A binder for this acyl-CoA thioesterase faces a mixed surface of strands and loops, where greasy side chains lie among polar and charged ones. It has to cover the former while repaying the latter for any water they lose.

The target sequence: MNTFTKNIVVTQNNLDQLNHVNNVQYVQWVQDIAEQHWYKETTEAIRSTYFWVMINHYIEYKKEAKLGETIIVTTYVKETKGVKSTRIVEFSNLEDTLLAKSTTQWCFIDAKSKRPIRIPKDIAQIFS

The starting binder, a nanobody: EVQLVESGGGLVQAGGSLRLSCVASGIDVFGHIFAWYRQPPGNERDWVATIVFDLTAEADSVKGRFTVSRDNAKNTLYLQMNSLEPEDTATYYCWDRTGRIWGQGTLVTVSS

In silico complex, binder last:
């Protein structure tokens, strides 16, 4: 399974009024890491030919994170079916504790036609 | 396909040291989130230490005595255990959180 991992140190700009990481901030980080993983694994030619549109986003918030904490963000594609891909993003701390978990569905779009197309086998294999 | 093999456990007297190894195959250990867990006899598994990239953390109960590290060239994770106490007696497991794979465990027995 192709996984992508990064770390984030929580800063003041990430916090809500209760001094915990803002729930919306996690949503932005989900978008960021999905894009980063796509860019890491693909060429400019692929990215000019295809793009993804998010269809839906389910996120669970398990434990708060505070200023100065290190969050480890891990993402992978759980399933690819036809024109759609299901991506998981997990946020954990250094004590191996889950902070939040996101499930997103993405539709694969041909950049020229602007229509959904079946995910090519070579693209699906990159993320399997 | 993907496999973690722990070694380095054994019988040691209190105050002694051991170094546990976890050799990974089928994956590149850099970029994976690895942890050491231990299971004392008759108890649940407890988190001991985590390593990801150059970041490490150890449980309060072992802080200052245990150090987790990684050798990328050997595709191996280590747990250096110093100043061992009888309460450290447990089966120690290597956990690849990223790959969701446990090792088989290695027994550490600390005698008084």
């Amino acid at each position: 399974m192709n996984t992508f991992t990064k770390n984030i140190v929580v800063t003041q700009n990430n916090l809500d009024q209760l001094n915990h990481v803002n729930n919306v901030q996690y949503v932005q980080w989900v978008q960021d890491i999905a894009e980063q993983h796509w860019y890491k694994e693909t060429t400019e030619a692929i990215r000019s030919t295809y793009f993804w549109v998010m269809i839906n986003h389910y996120i669970e918030y398990k434990k708060e994170a505070k200023l100065g904490e290190t969050i480890i963000v891990t993402t992978y594609v759980k399933e690819t079916k036809g024109v759609k891909s299901t991506r998981i993003v997990e946020f954990s701390n250094l004590e191996d504790t889950l902070l939040a978990k996101s499930t997103t569905q993405w539709c694969f779009i041909d950049a020229k036609s602007k229509r959904p197309i079946r995910i090519p086998k070579d693209i699906a294999q990159i993320f399997s | 396909e993907v496999q973690l093999v722990e070694s380095g456990g054994g019988l040691v007297q209190a105050g002694g040291s051991l170094r546990l190894s976890c050799v990974a195959s089928g994956i590149d250990v850099f970029g994976h989130i690895f942890a050491w867990y231990r299971q004392p006899p008759g108890n649940e598994r407890d988190w001991v230490a985590t390593i990801v990239f150059d970041l490490t953390a150890e449980a309060d109960s072992v802080k200052g005595r245990f150090t987790v590290s990684r050798d990328n060239a050997k595709n191996t994770l280590y747990l250096q255990m110093n100043s061992l106490e009888p309460e450290d007696t447990a089966t120690y497991y290597c956990w690849d959180r990223t790959g969701r794979i446990w090792g088989q465990g290695t027994l550490v027995t600390v005698s008084s």

Numbering runs sequentially along each chain, not by an antibody scheme. All structures and binding effects here are computed, not measured. Edits are always to the nanobody, and each mutant is built on and compared with the running best, initially the starting design.

What does G31L+I33L+R100L do?

Prediction: It is expected to hurt binding, so the starting design stays. In CDR1, position 31 loses its backbone hydrogen bond to target T5, while L33 keeps target I72 but lets go of T5. In CDR3, leucine cannot reproduce arginine's salt bridge to target E90. New packing elsewhere apparently does not cover these losses.

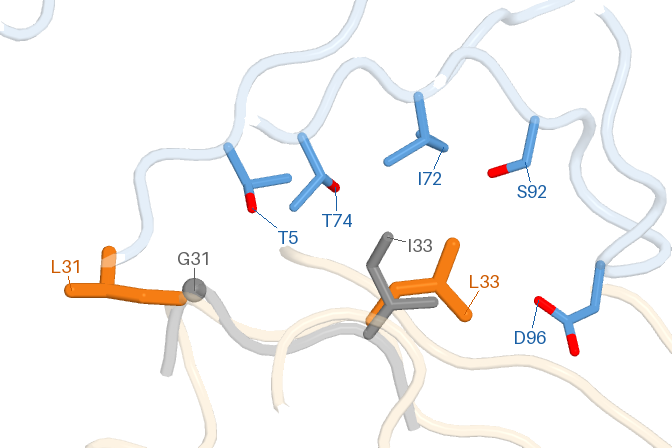
I33L and G31L near target T5 and I72, with old side chains gray, new ones orange and target residues blue. The close-ups each come from a single predicted structure, whose polar contacts are dashed; the text counts only contacts that most of the models share.

How does I33L+F34L+T98A fare?

Prediction: This mutant is predicted to improve binding and becomes the running best. L33 trades target T5 for D96 while staying against I72. A98 in CDR3 packs on target T3 as threonine did, and position 34 has no steady contact either way. Binder H32 gains a hydrogen bond to T3, and binder L55 and R97 add packing. No single edit can be credited.

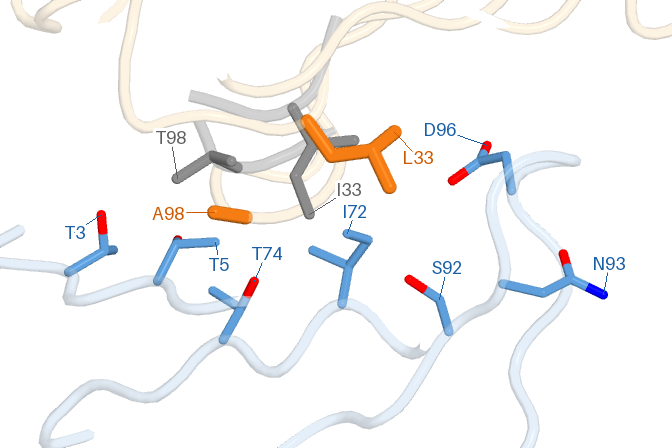
I33L and T98A with target T3, I72 and D96.

What about F53Q+L55I+R97N?

Prediction: Binding is predicted to be severely impaired, and no reliable complex emerges. In CDR2, F53 lay against target T5 and K6, and L55 against N7 and L94. R97 in CDR3 paired with target E90 and D96, which a short, neutral asparagine is poorly equipped to do.

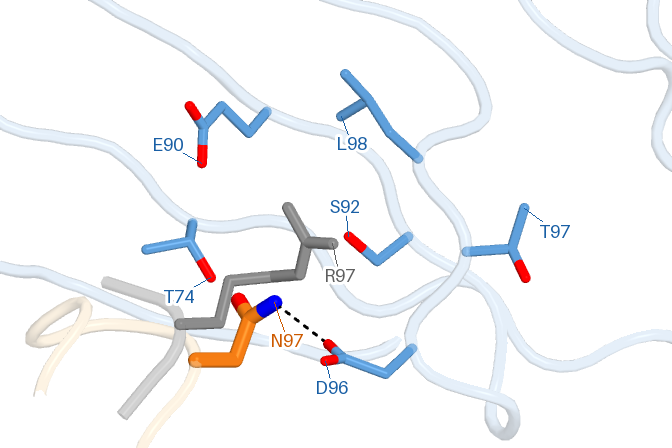
R97N with target E90, S92 and D96.

What happens with L55D+R100F?

Prediction: The pair is expected to hurt badly, leaving the binder's placement uncertain. Aspartate puts a charge where leucine covered the greasy target L94, and phenylalanine removes a positive partner for target E90. Either could be costly.

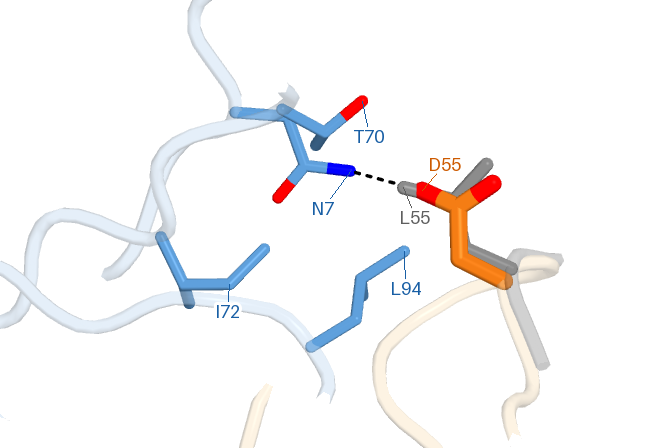
L55D with target N7 and L94.

Where does V52H+W95K+R97N lead?

Prediction: It is predicted to impair binding sharply, with no trustworthy pose. Polar histidine replaces a CDR2 valine resting on target I72. In CDR3, W95 donated a hydrogen bond to target D96. Lysine might in principle serve that acid, but the indole ring and R97's salt bridges are both gone.

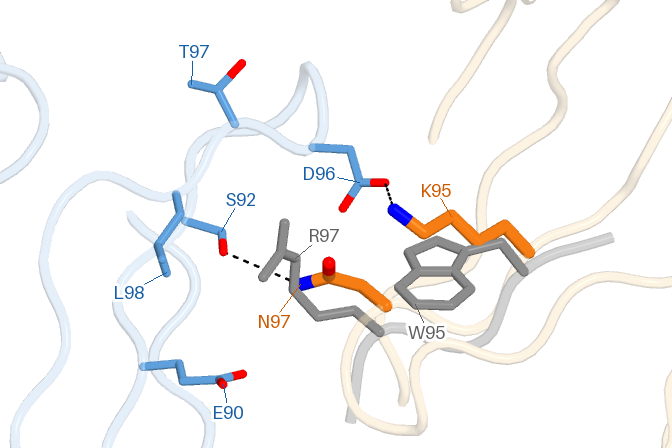
R97N and W95K with target E90 and D96.

What comes of G31D+G99H?

Prediction: These edits are expected to help, and both join the running best. D31 keeps the hydrogen bond to target T5, which uses the backbone. In CDR3, where glycine made no steady contact, H99 packs on target M1 and hydrogen-bonds to its backbone. That added contact is a plausible source of the gain, though the edits are not separated.

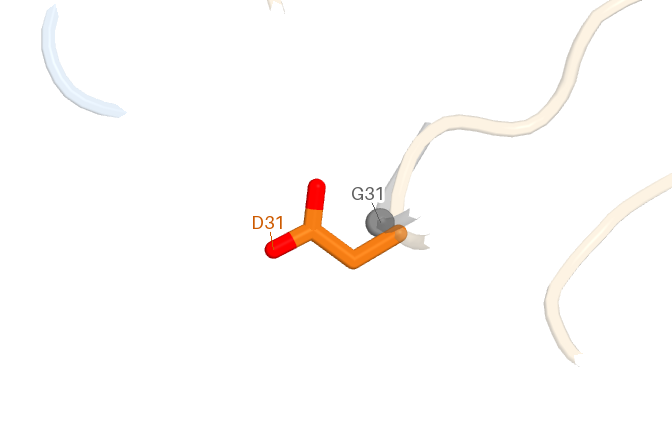
G31D, with no target residue close enough to be drawn.

How about A57F+W95N?

Prediction: A large loss of binding is predicted, and the model cannot settle on a complex. A57 in CDR2 only grazed target L94, yet a phenyl ring may not fit there. Asparagine can donate hydrogen bonds but may fall short of target D96, which tryptophan reached.

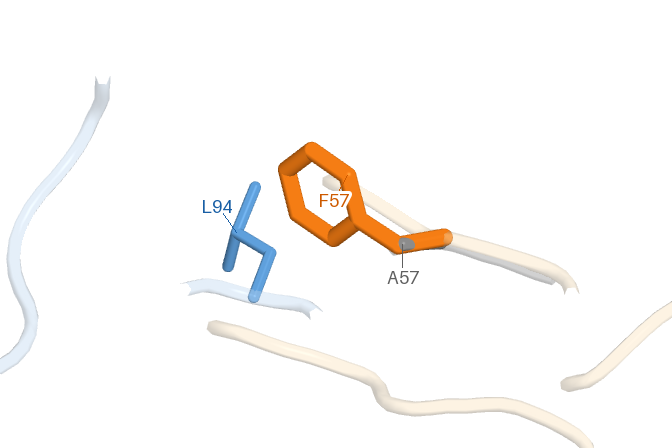
A57F beside target L94, with the mutant laid onto the earlier design's pose.

What is the effect of F53T+L55W+A98G?

Prediction: The trio is expected to hurt greatly, and no dependable pose is found. Threonine offers less surface than the ring lying along target T5, K6 and N7. Tryptophan adds bulk by target L94, and glycine removes the methyl group that met target T3.

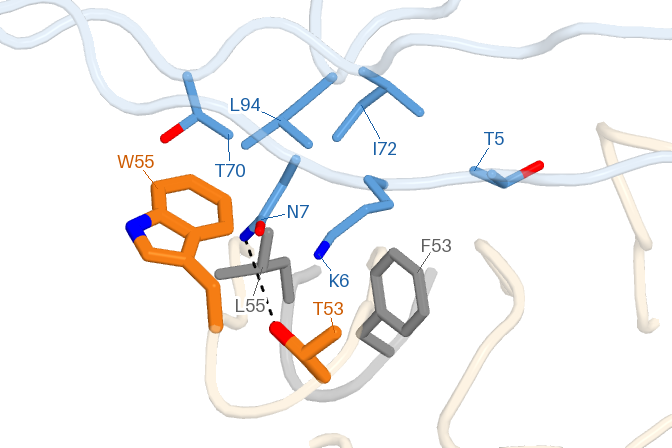
L55W and F53T with target T5, K6, N7 and L94.

What follows from D31N+T50L+R100Y?

Prediction: This is predicted to impair binding heavily, with the docking left unresolved. Asparagine could preserve D31's backbone bond to target T5, so suspicion falls elsewhere. T50 in CDR2 both packed on target L94 and hydrogen-bonded to its backbone, and leucine has no hydroxyl. Tyrosine lacks the charge R100 offered target E90.

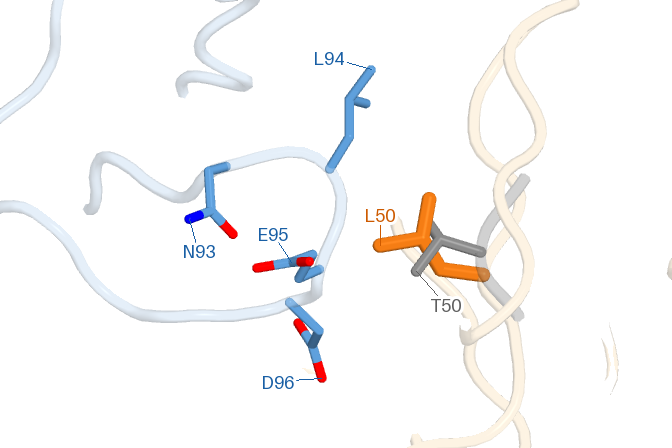
T50L with target N93, L94 and E95.

What does L33Q+R97Y change?

Prediction: It is expected to hurt considerably. Q33 stays on target I72 and exchanges packing on D96 for hydrogen bonds to S92 and the N93 backbone. Y97 still packs on target S92 and D96, but loses the salt bridges to E90 and D96 and the bond to D96's backbone. The new polar contacts seem a poor substitute for those ion pairs.

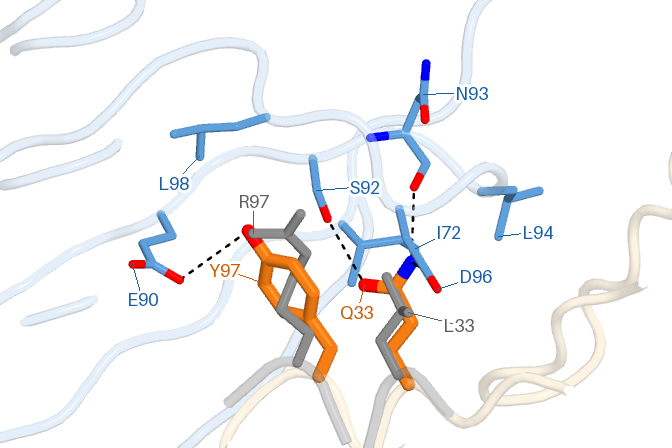
R97Y and L33Q with target I72, E90, S92 and D96.

How does L55M+R97K+A98E compare?

Prediction: Much weaker binding is predicted. K97 bridges to target D96 and hydrogen-bonds to S92 but misses E90, suggesting that lysine's single amine cannot span the acids as arginine's broad guanidinium does. M55 moves from target L94 to T70, and binder H99 stops packing on M1. E98 gains contacts with target T5 and T74, without rescuing the mutant.

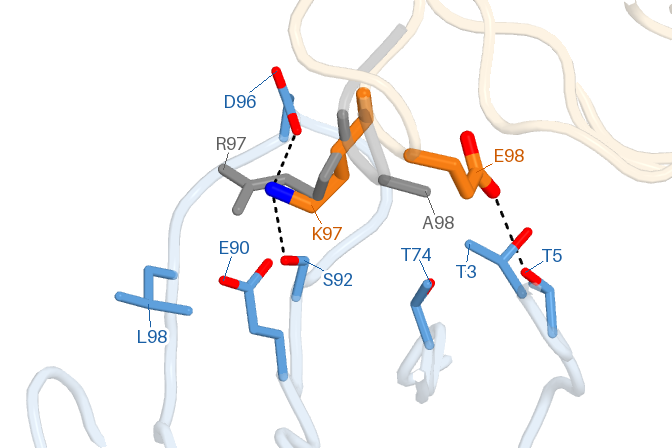
R97K and A98E with target T5, T74, E90 and D96.

And L33D+F53I+W95Y?

Prediction: Together they are expected to hurt severely, yielding no credible complex. Aspartate brings a negative charge to a position touching target I72 and the acidic D96. Isoleucine replaces the flat ring on the target's T5 to N7 stretch, and tyrosine changes the geometry of the donor serving D96.

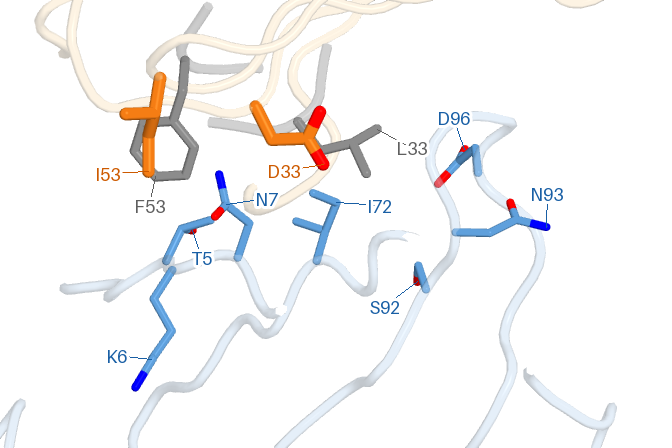
L33D and F53I with target T5, K6, I72 and D96.

What does H99R+R100K bring?

Prediction: Binding is expected to stay about the same, so the running best is retained. R99 reproduces histidine's contacts with target M1. K100 keeps the E90 salt bridge and sheds both a hydrogen bond to target Y76 and a close approach to the like-charged target K101. Binder A98 slips off T3. These changes may roughly cancel.

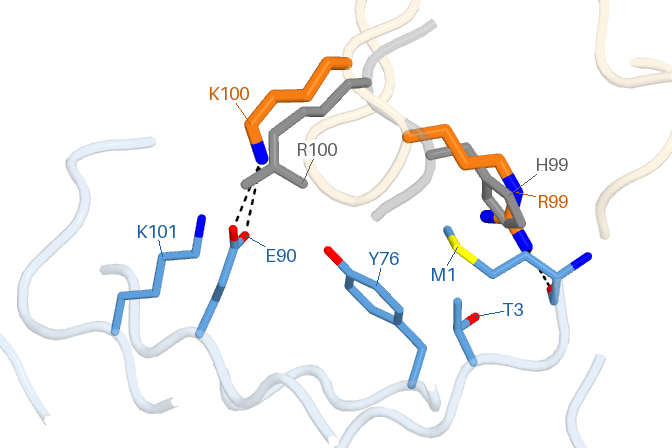
H99R and R100K with target M1, Y76, E90 and K101.

What is the result of H32D+T50L+R97K?

Prediction: The combination is predicted to impair binding drastically, and its pose is unreliable. It alters the CDR1 histidine bonded to target T3, removes the hydroxyl facing the target L94 backbone, and again puts lysine where arginine spanned E90 and D96. The blame cannot be apportioned.

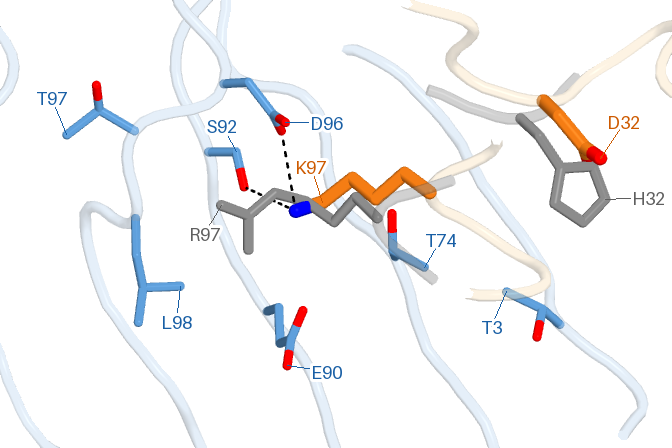
R97K and H32D with target T3, E90 and D96.

How does R97V+R100N turn out?

Prediction: Expect it to hurt a great deal, with no convincing bound arrangement. Both arginines formed salt bridges to target E90, and R97 also to D96. Neutral, shorter replacements probably leave those acids without a countercharge.

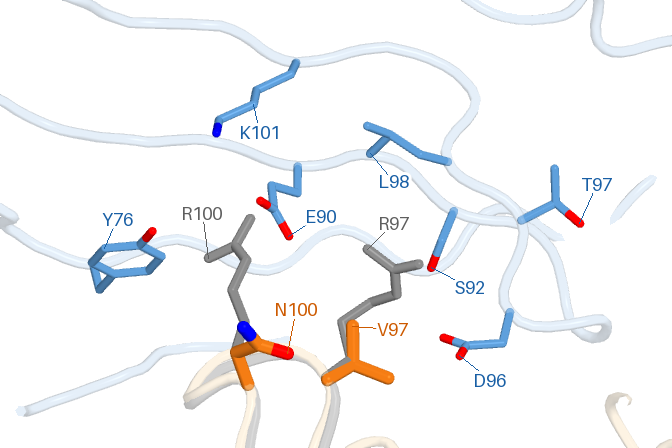
R97V and R100N with target E90 and D96, the mutant laid onto the earlier design's pose.

What do we get from L55Y+R100L?

Prediction: This pair is predicted to impair binding substantially. Y55 keeps target N7 and L94, adding a hydrogen bond to N7 and packing on T70. L100, however, has no steady contact, and binder R97 and A98 lose packing on target S92 and T3. Losing the salt bridge to E90 is a likely cost, though tyrosine is not cleared.

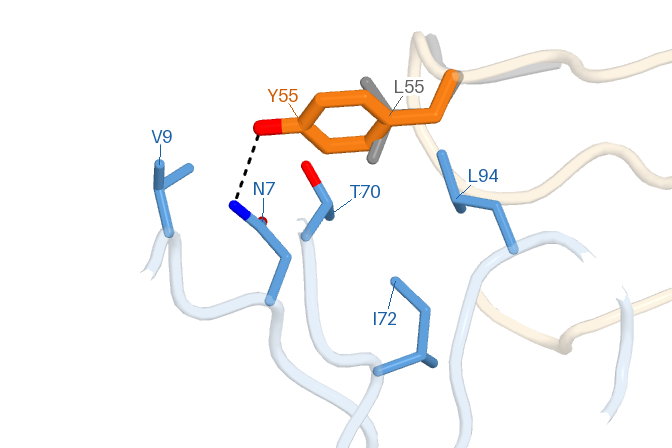
L55Y with target N7, T70 and L94.

What does L33Y+H99R+R100K do?

Prediction: It is predicted to improve binding and becomes the running best. Y33 retains packing on target I72 and D96, adds N93, and hydrogen-bonds to the backbone of N93, L94 and D96. R99 holds target M1 and bonds to T3, while K100 keeps E90. Binder R97 loses its bond to the D96 backbone, and A98 leaves T3. Since H99R+R100K alone changed little, L33Y appears to supply the gain, probably by pairing a ring for packing with a hydroxyl for the loop's backbone.

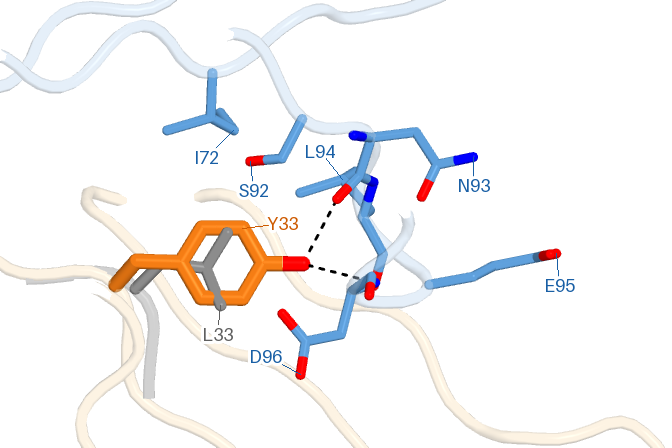
L33Y with target I72, N93, L94 and D96.

This is the best design overall, carrying G31D+I33Y+F34L+T98A+G99R+R100K. Its modelled interface is confident, and it is predicted to bind far better than the start.

Its sequence: EVQLVESGGGLVQAGGSLRLSCVASGIDVFDHYLAWYRQPPGNERDWVATIVFDLTAEADSVKGRFTVSRDNAKNTLYLQMNSLEPEDTATYYCWDRARKIWGQGTLVTVSS

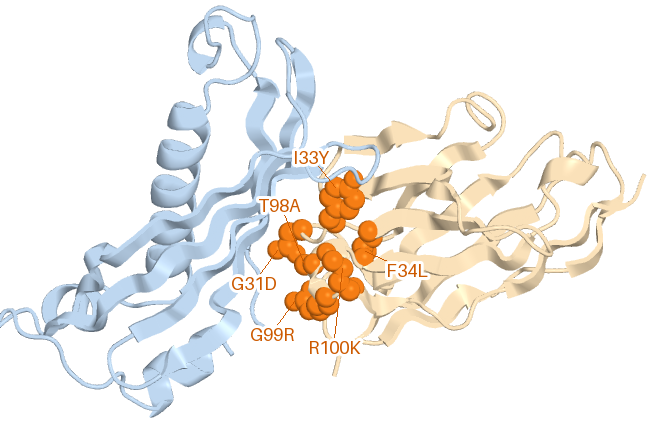
The final complex, with the target pale blue, the binder pale orange and side chains that differ from the start as orange spheres.

The predictions favor a binder that answers the target's E90 and D96 with positive charges and hydrogen bond donors: arginine at 97, arginine or lysine at 100, and W95 and framework Y37 facing D96. They favor tyrosine at 33 and threonine at 50, which combine packing with bonds to the backbone of the target's N93 to D96 loop. Nonpolar cover comes from binder V52 on I72, L55 and A57 on L94, F53 on T5 and K6, and framework W47 on E95. At the target's N-terminus, the backbone of 31 holds T5, H32 bonds to T3, and histidine or arginine at 99 reaches M1.

They argue against replacing R97, even with lysine, neutralizing 100, placing an acid at 33 or 55, or reshaping the CDR2 contacts. Those edits were all tested in combinations, so each warning remains an inference.